Replacements in a minibinder against a DUF1694 protein

A phenylalanine marks the binding site on the target, a DUF1694 domain-containing protein from Bacillaceae. It lies on a strand whose backbone is open to pairing with the 63-residue binder. All structures here are computer predictions, and every outcome is calculated from the modelled interface rather than measured.

Target sequence: MSKNIDDYLDRGMKGNPETKPSERREYLTQLRERIIIALTNGQVLNKKVYYPLEDLMKRYPQCHLYLDGELGYQNLSKYVRLAKANKVPFTMVDDKQFSTKIGLVLSNATAIDKENIFVEQEEFLRHLR

Starting binder: MSEEEWEELFERLKEEADEASLEKDPDTGWYKLTYRKDGFTITTYFEGDEILLELYELFLENR

The two are predicted to dock like this:
Amino acid sequence: MSKNIDDYLDRGMKGNPETKPSERREYLTQLRERIIIALTNGQVLNKKVYYPLEDLMKRYPQCHLYLDGELGYQNLSKYVRLAKANKVPFTMVDDKQFSTKIGLVLSNATAIDKENIFVEQEEFLRHLR
Amino acid sequence: MSEEEWEELFERLKEEADEASLEKDPDTGWYKLTYRKDGFTITTYFEGDEILLELYELFLENR
């Protein structure tokens, strides 16, 4: 891998037409192995907060929240406030060349290799506040 | 992280970006880092300097 951020991003984000999108583009810059939890764009658009996300922020003191900037601040602000309240750093990601279905991820500083990072819709709807 | 390491990481990021900036929010004391390259933009909000290390590792080196 090149030491240049530009080369790294290009290699992962602009592969040839037959190449699948890079893991980092799909997961808002993060490697799958580091992801604690992910919510889809549709889940983030819900007006209520998926409150177990806050419990995870407290459990993982070195976590970092990544947000799909395409959703707009109006839809992201509830999670921005949650991150600020818990002193969790957060990143808005805007990628003009790739549209992911993932609206946010909470990542860990090191690999945790969780088998399941998504929230089933029934589970999601039961834990809104 | 040492002051020299922090400064070096940000300068490495700046050299490779189309645009990069780091500023402090006067109301909250949080830092705001903006990085843009070829239609890709990140905006990161954080309190301390350890996040620059994570961004450096993300964009400049493999782990």

At the start, binder Gly39, Thr41, Thr43 and Tyr45 form backbone hydrogen bonds with target Lys96, Asp94, Met92 and Phe90, respectively. The binder's Trp30 and second helix add side-chain contacts. Each variant is built on the working design, meaning the best binder so far.

Variant 1. L60S replaces a second-helix leucine that has no lasting contact with the target. Predicted binding is essentially unchanged relative to the working design, and Leu60 stays. Ser60 grazes target Lys3, while binder Ile51 leaves target His64 and Pro89 and binder Trp30 leaves target Val88. Those contacts appear dispensable.

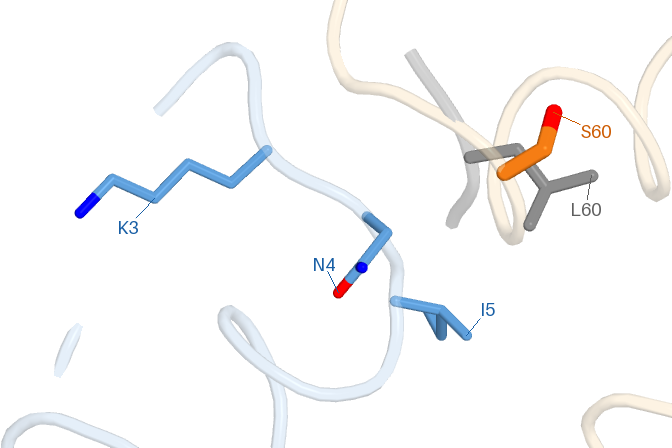
L60S near target Lys3, Asn4 and Ile5, with the old side chain gray, the new one orange and target residues blue. Throughout, dashed lines are the polar contacts of just the one model drawn; the text counts only contacts that most of the models share.

Variant 2. F59P replaces the neighbouring phenylalanine, which rests against target Ile5. Its computed effect is to reduce binding sharply, and it is dropped. The variant cannot be placed reliably on the target. Proline lacks the backbone hydrogen that a helix needs, so it probably disrupts the second helix.

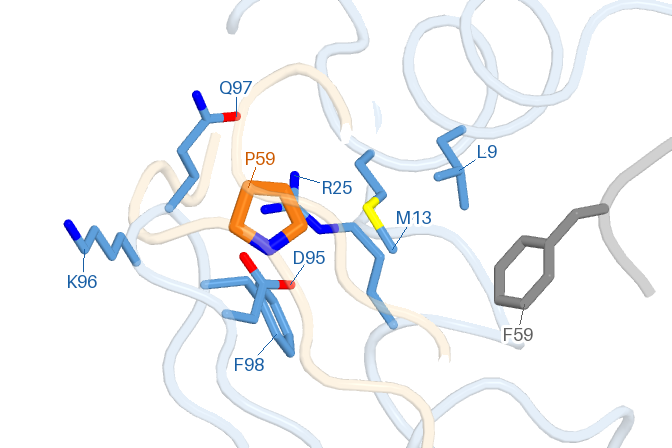
F59P laid onto the earlier pose, with target residues including Leu9, Met13, Arg25 and Phe98.

Variant 3. F40H changes a third-strand residue that touches target Leu9, Thr29, Val93 and Asp95. The binder bearing it is predicted to engage the target less tightly than the working design does, so it is set aside. The binder moves, His40 retains only the Asp95 contact, and binder Glu47 gains a salt bridge to target Lys87. A polar ring may be a poor match for this partly hydrophobic patch.

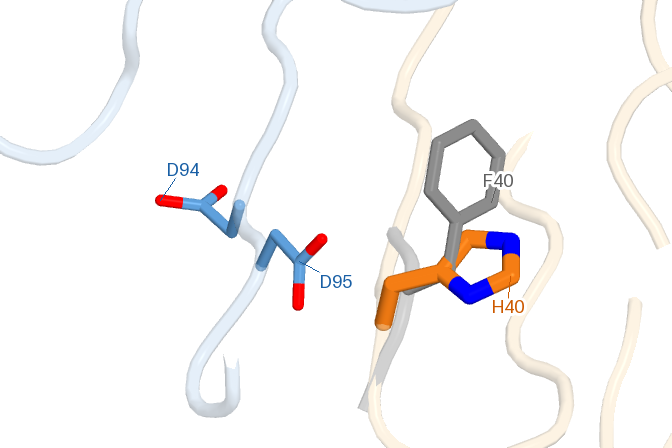
F40H beside target Asp94 and Asp95, with the old binder laid onto the new pose.

Variant 4. K37Y replaces a second-strand lysine with no consistent target partner. Affinity is expected to decrease, and Lys37 stays. Tyr37 finds no partner either, but the binder repositions, gaining contacts with target Ile5 and Arg25. Binder Trp30 loses target Val88 and Pro89, and binder Asp38 loses its hydrogen bond to target Gln97. The cost seems to arise indirectly, through this rearrangement.

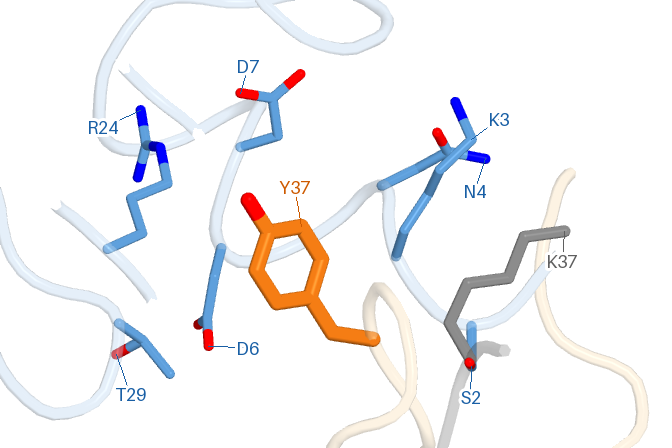
K37Y with target residues including Asp6, Asp7 and Arg24, the old binder laid onto the new pose.

Variant 5. F40L returns to the phenylalanine that meets target Leu9, Thr29, Val93 and Asp95. Predicted binding improves, and this becomes the working design. The binder resettles, its Trp30 loses target Val88, and Leu40 touches only target Asp95. Histidine keeps that same contact with the opposite outcome, so contacts alone do not explain the gain. A side chain smaller than phenylalanine but still nonpolar may let the strands sit together better.

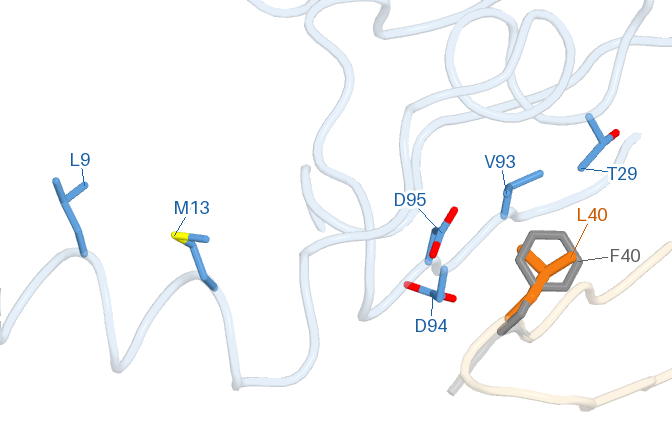
F40L among target Leu9, Thr29, Val93 and Asp95.

Variant 6. T43I+Y45F+E54N alters the third strand and second helix. Binder Thr43 pairs with target Met92, Tyr45 pairs with and leans on target Phe90, and Glu54 has no regular contact. Together the replacements boost modelled binding, and all are carried forward. The strand contacts survive a change of pose, Asn54 brushes target His64, and binder Trp30 regains target Val88. Less polar side chains plausibly suit the target's methionine and phenylalanine, although no single replacement can be credited.

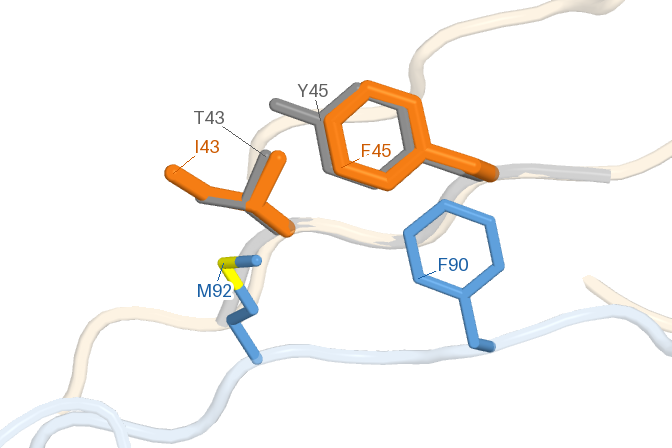
Y45F and T43I opposite target Phe90 and Met92, with the old binder laid onto the new pose.

Variant 7. R12H+T41V+F59L changes three contact residues. In the working design, first-helix Arg12 forms a salt bridge with target Asp6, Thr41 pairs with target Asp94, and Phe59 touches target Leu9. This binder is predicted to hold the target less tightly and is discarded. Val41 keeps the backbone bond as the binder moves, but His12 and Leu59 lose their partners. Either loss could matter, as could placing valine beside an aspartate.

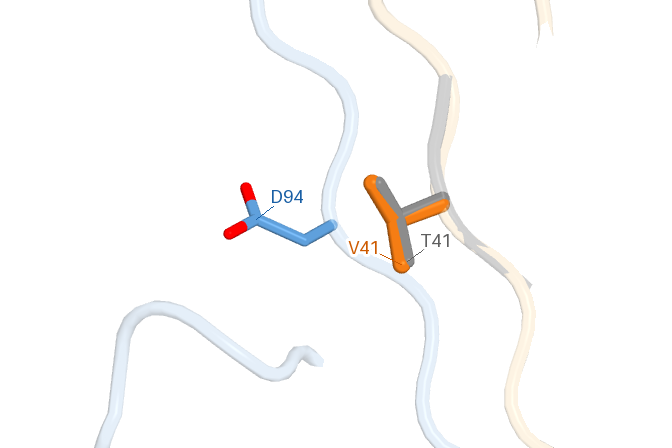
T41V opposite target Asp94.

Variant 8. L53R puts a charge at a second-helix position with no stable target contact. Affinity is expected to stay put, so Leu53 remains. Arg53 only skims target His64 and Pro89, probably too lightly to contribute.

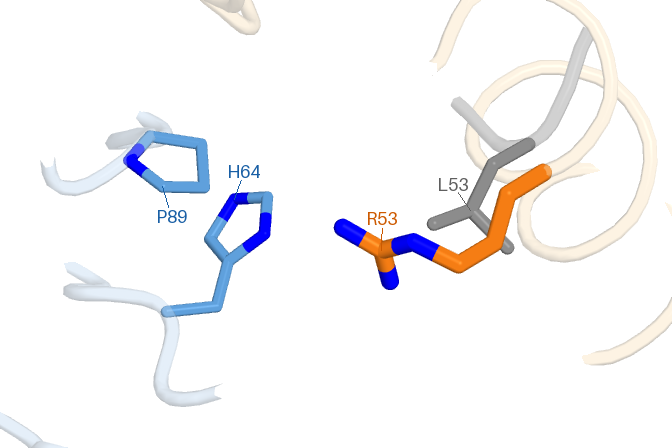
L53R near target His64 and Pro89.

Variant 9. E50D+E61D shortens two acidic side chains. Binder Glu50, in a loop, grazes target Pro89, while second-helix Glu61 lies against target Arg24 and Thr29 and hydrogen-bonds to Thr29 and Gln30. Computed binding is about the same, and neither replacement is kept. Asp50 falls out of reach, Asp61 trades the hydrogen bonds for a salt bridge with target Arg24, and binder Trp30 loses target Val88. The polar gains and losses may cancel.

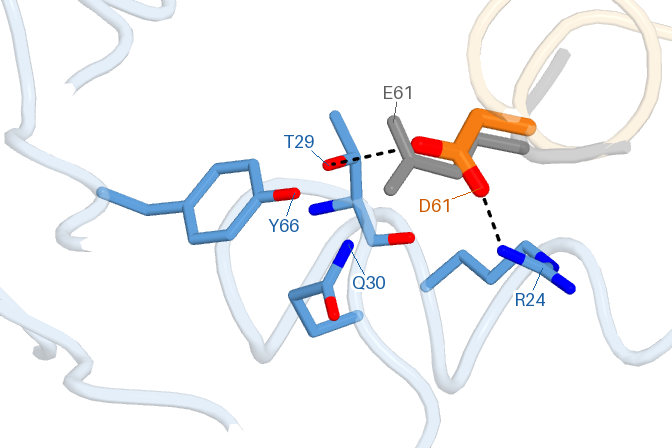
E61D with target Arg24, Thr29, Gln30 and Tyr66.

Variant 10. E61I removes that same glutamate from beside target Arg24, Thr29 and Gln30. The predicted effect is to strengthen binding, and Ile61 joins the working design. It touches only target Thr29, and binder Trp30 again loses target Val88. Nonpolar contact with the threonine may be worth more than polar bonds, which require either acidic side chain to shed water.

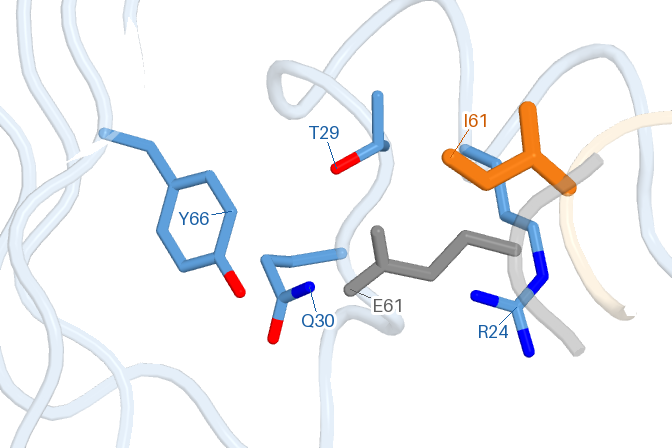
E61I with target Arg24, Thr29, Gln30 and Tyr66.

Variant 11. D38N neutralizes a loop residue whose backbone hydrogen-bonds to target Gln97. The modelled binder engages the target about as tightly as the working design does, and Asp38 stays. Asn38 makes the same bond, which presumably has little need of side-chain charge.

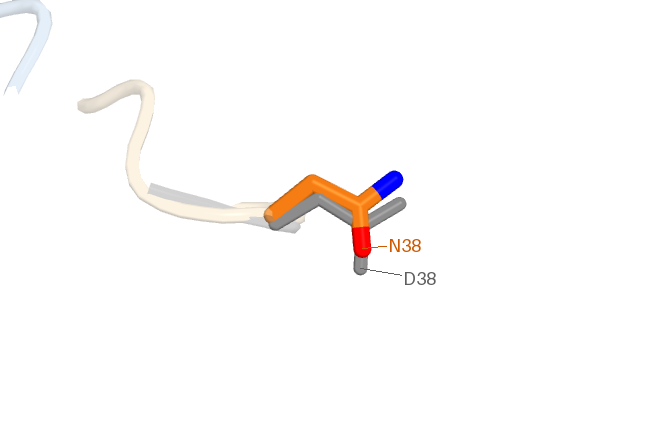
D38N with the old binder laid onto the new pose and no target residue close enough to draw.

Variant 12. E8D+F45G+E50M replaces first-helix Glu8, which touches target Met1, Phe45, which pairs with and rests on target Phe90, and Glu50, which skims target Pro89. Affinity is expected to fall, and the set is dropped. Asp8 loses contact, and Gly45 keeps only the backbone bond. Binder Met50 and Phe46 now meet target Pro89, and binder Ile43 and Trp30 reach target Met92 and Lys84, respectively. Exchanging an aromatic strand residue for flexible glycine is a likely cause, though it is not tested alone.

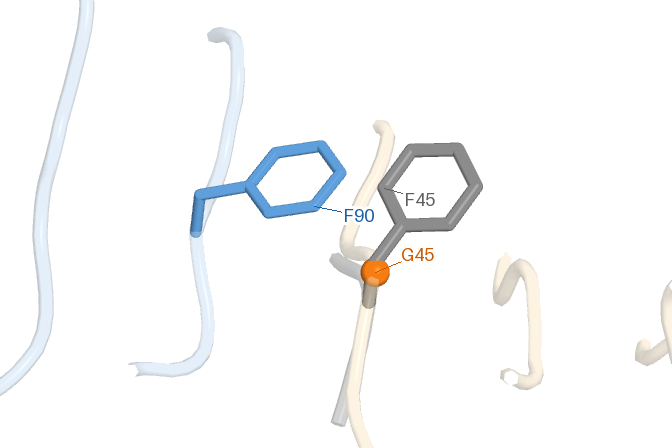
F45G opposite target Phe90.

Variant 13. E47G removes a loop side chain that lightly contacts target Lys87. Predicted binding is effectively unchanged, and Glu47 remains. Gly47 has no lasting partner, suggesting that the original contact adds little.

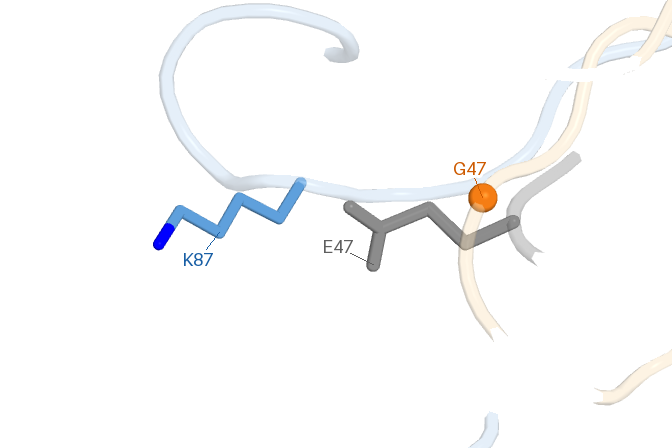
E47G near target Lys87.

Variant 14. T44S+L60E changes third-strand Thr44, which touches and hydrogen-bonds to target Thr91, and helical Leu60, which grazes target Gly12 and Arg24. The pair boosts computed binding and enters the working design. Ser44 preserves both interactions with Thr91, while Glu60 only brushes Arg24. Attraction between glutamate and arginine may help, but the contacts reveal no clear cause and the two effects cannot be separated.

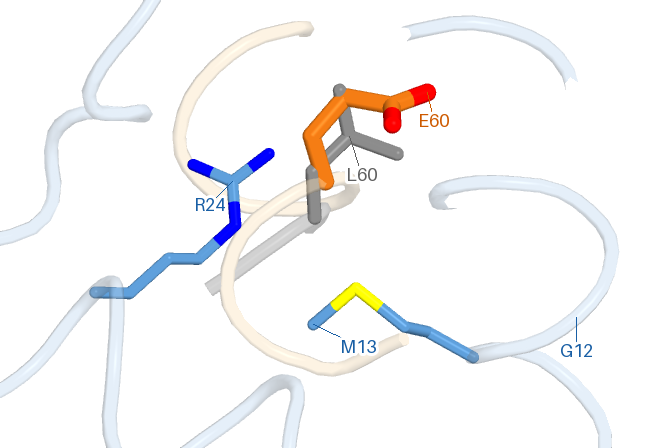
L60E near target Gly12, Met13 and Arg24.

Variant 15. L53R recurs on the updated working design, where Leu53 still lacks a regular partner. The binder is predicted to engage the target about as tightly as before, and the replacement is not kept. Arg53 now hydrogen-bonds to the backbone of target Gln62 and touches target Ala109, and binder Trp30 recovers target Val88. The cost of immobilizing a long, charged side chain may offset these additions.

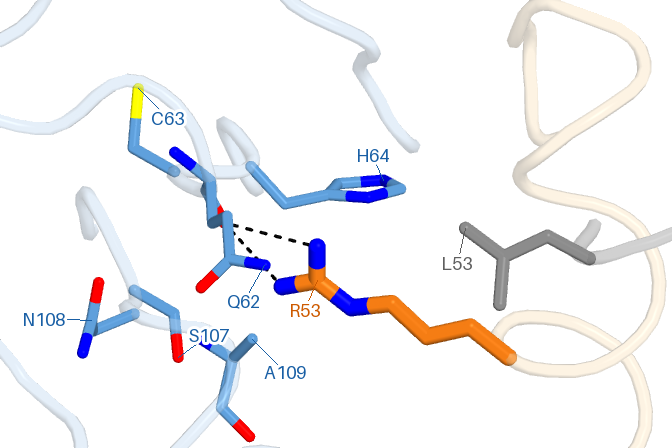
L53R with target residues including Gln62, His64 and Ala109.

Variant 16. K24Y+L53R combines that arginine with a first-strand replacement, and neither original residue contacts the target consistently. Affinity is expected to hold roughly level, so the working design stands. Tyr24 finds no partner, and Arg53 again reaches target Gln62 and Ala109, apparently without net benefit.

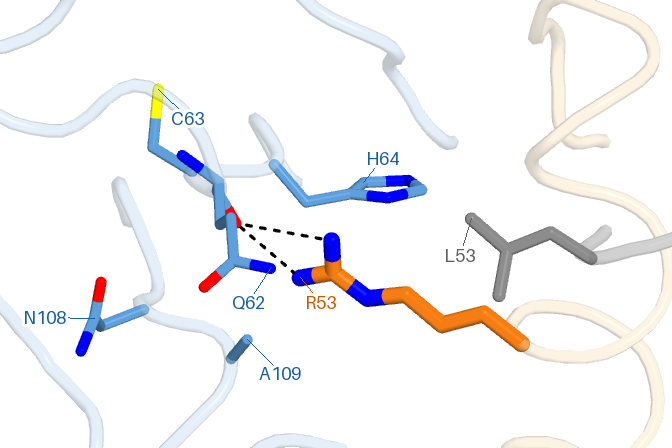
L53R beside target Gln62, Cys63, His64, Asn108 and Ala109.

The best design overall is variant 14, which carries F40L+T43I+T44S+Y45F+E54N+L60E+E61I. Its predicted binding is far better than that of the starting binder, and its interface is modelled with confidence.

Final binder: MSEEEWEELFERLKEEADEASLEKDPDTGWYKLTYRKDGLTIISFFEGDEILLNLYELFEINR

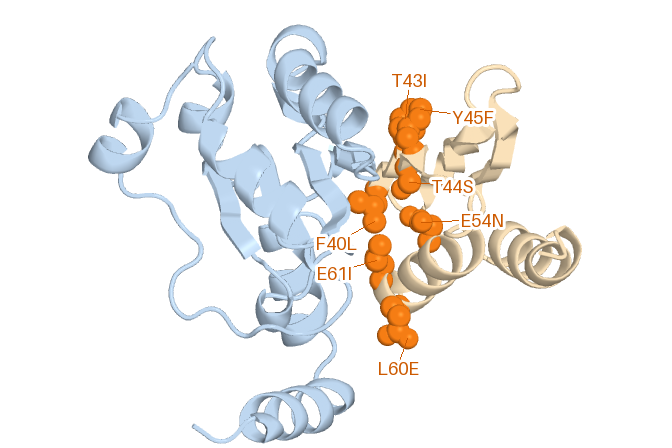
The final complex, with the target pale blue, the binder pale orange and side chains that differ from the start as orange spheres.

The predictions favor a binder that pairs along the target's open strand, with binder positions 39, 41, 43 and 45 bonded to the backbone of target Lys96, Asp94, Met92 and Phe90. They prefer leucine to phenylalanine or histidine at binder position 40, and isoleucine to an acidic residue at 61, against target Thr29. Support for nonpolar Ile43, aromatic Phe45 against target Phe90, a small hydroxyl at 44 facing target Thr91, Asn54 and Glu60 comes only from combined replacements. Around this core, binder Trp30 covers target Lys87, Pro89 and Phe90, binder Ile42 touches target Thr29, and binder Glu57 forms a salt bridge with target Arg34.

The predictions disfavor proline at helical position 59 and tyrosine at 37. Less certainly, they disfavor glycine at 45 and losing the contacts of binder Arg12 and Phe59. They show no clear reward for extra peripheral contacts from an arginine at 53.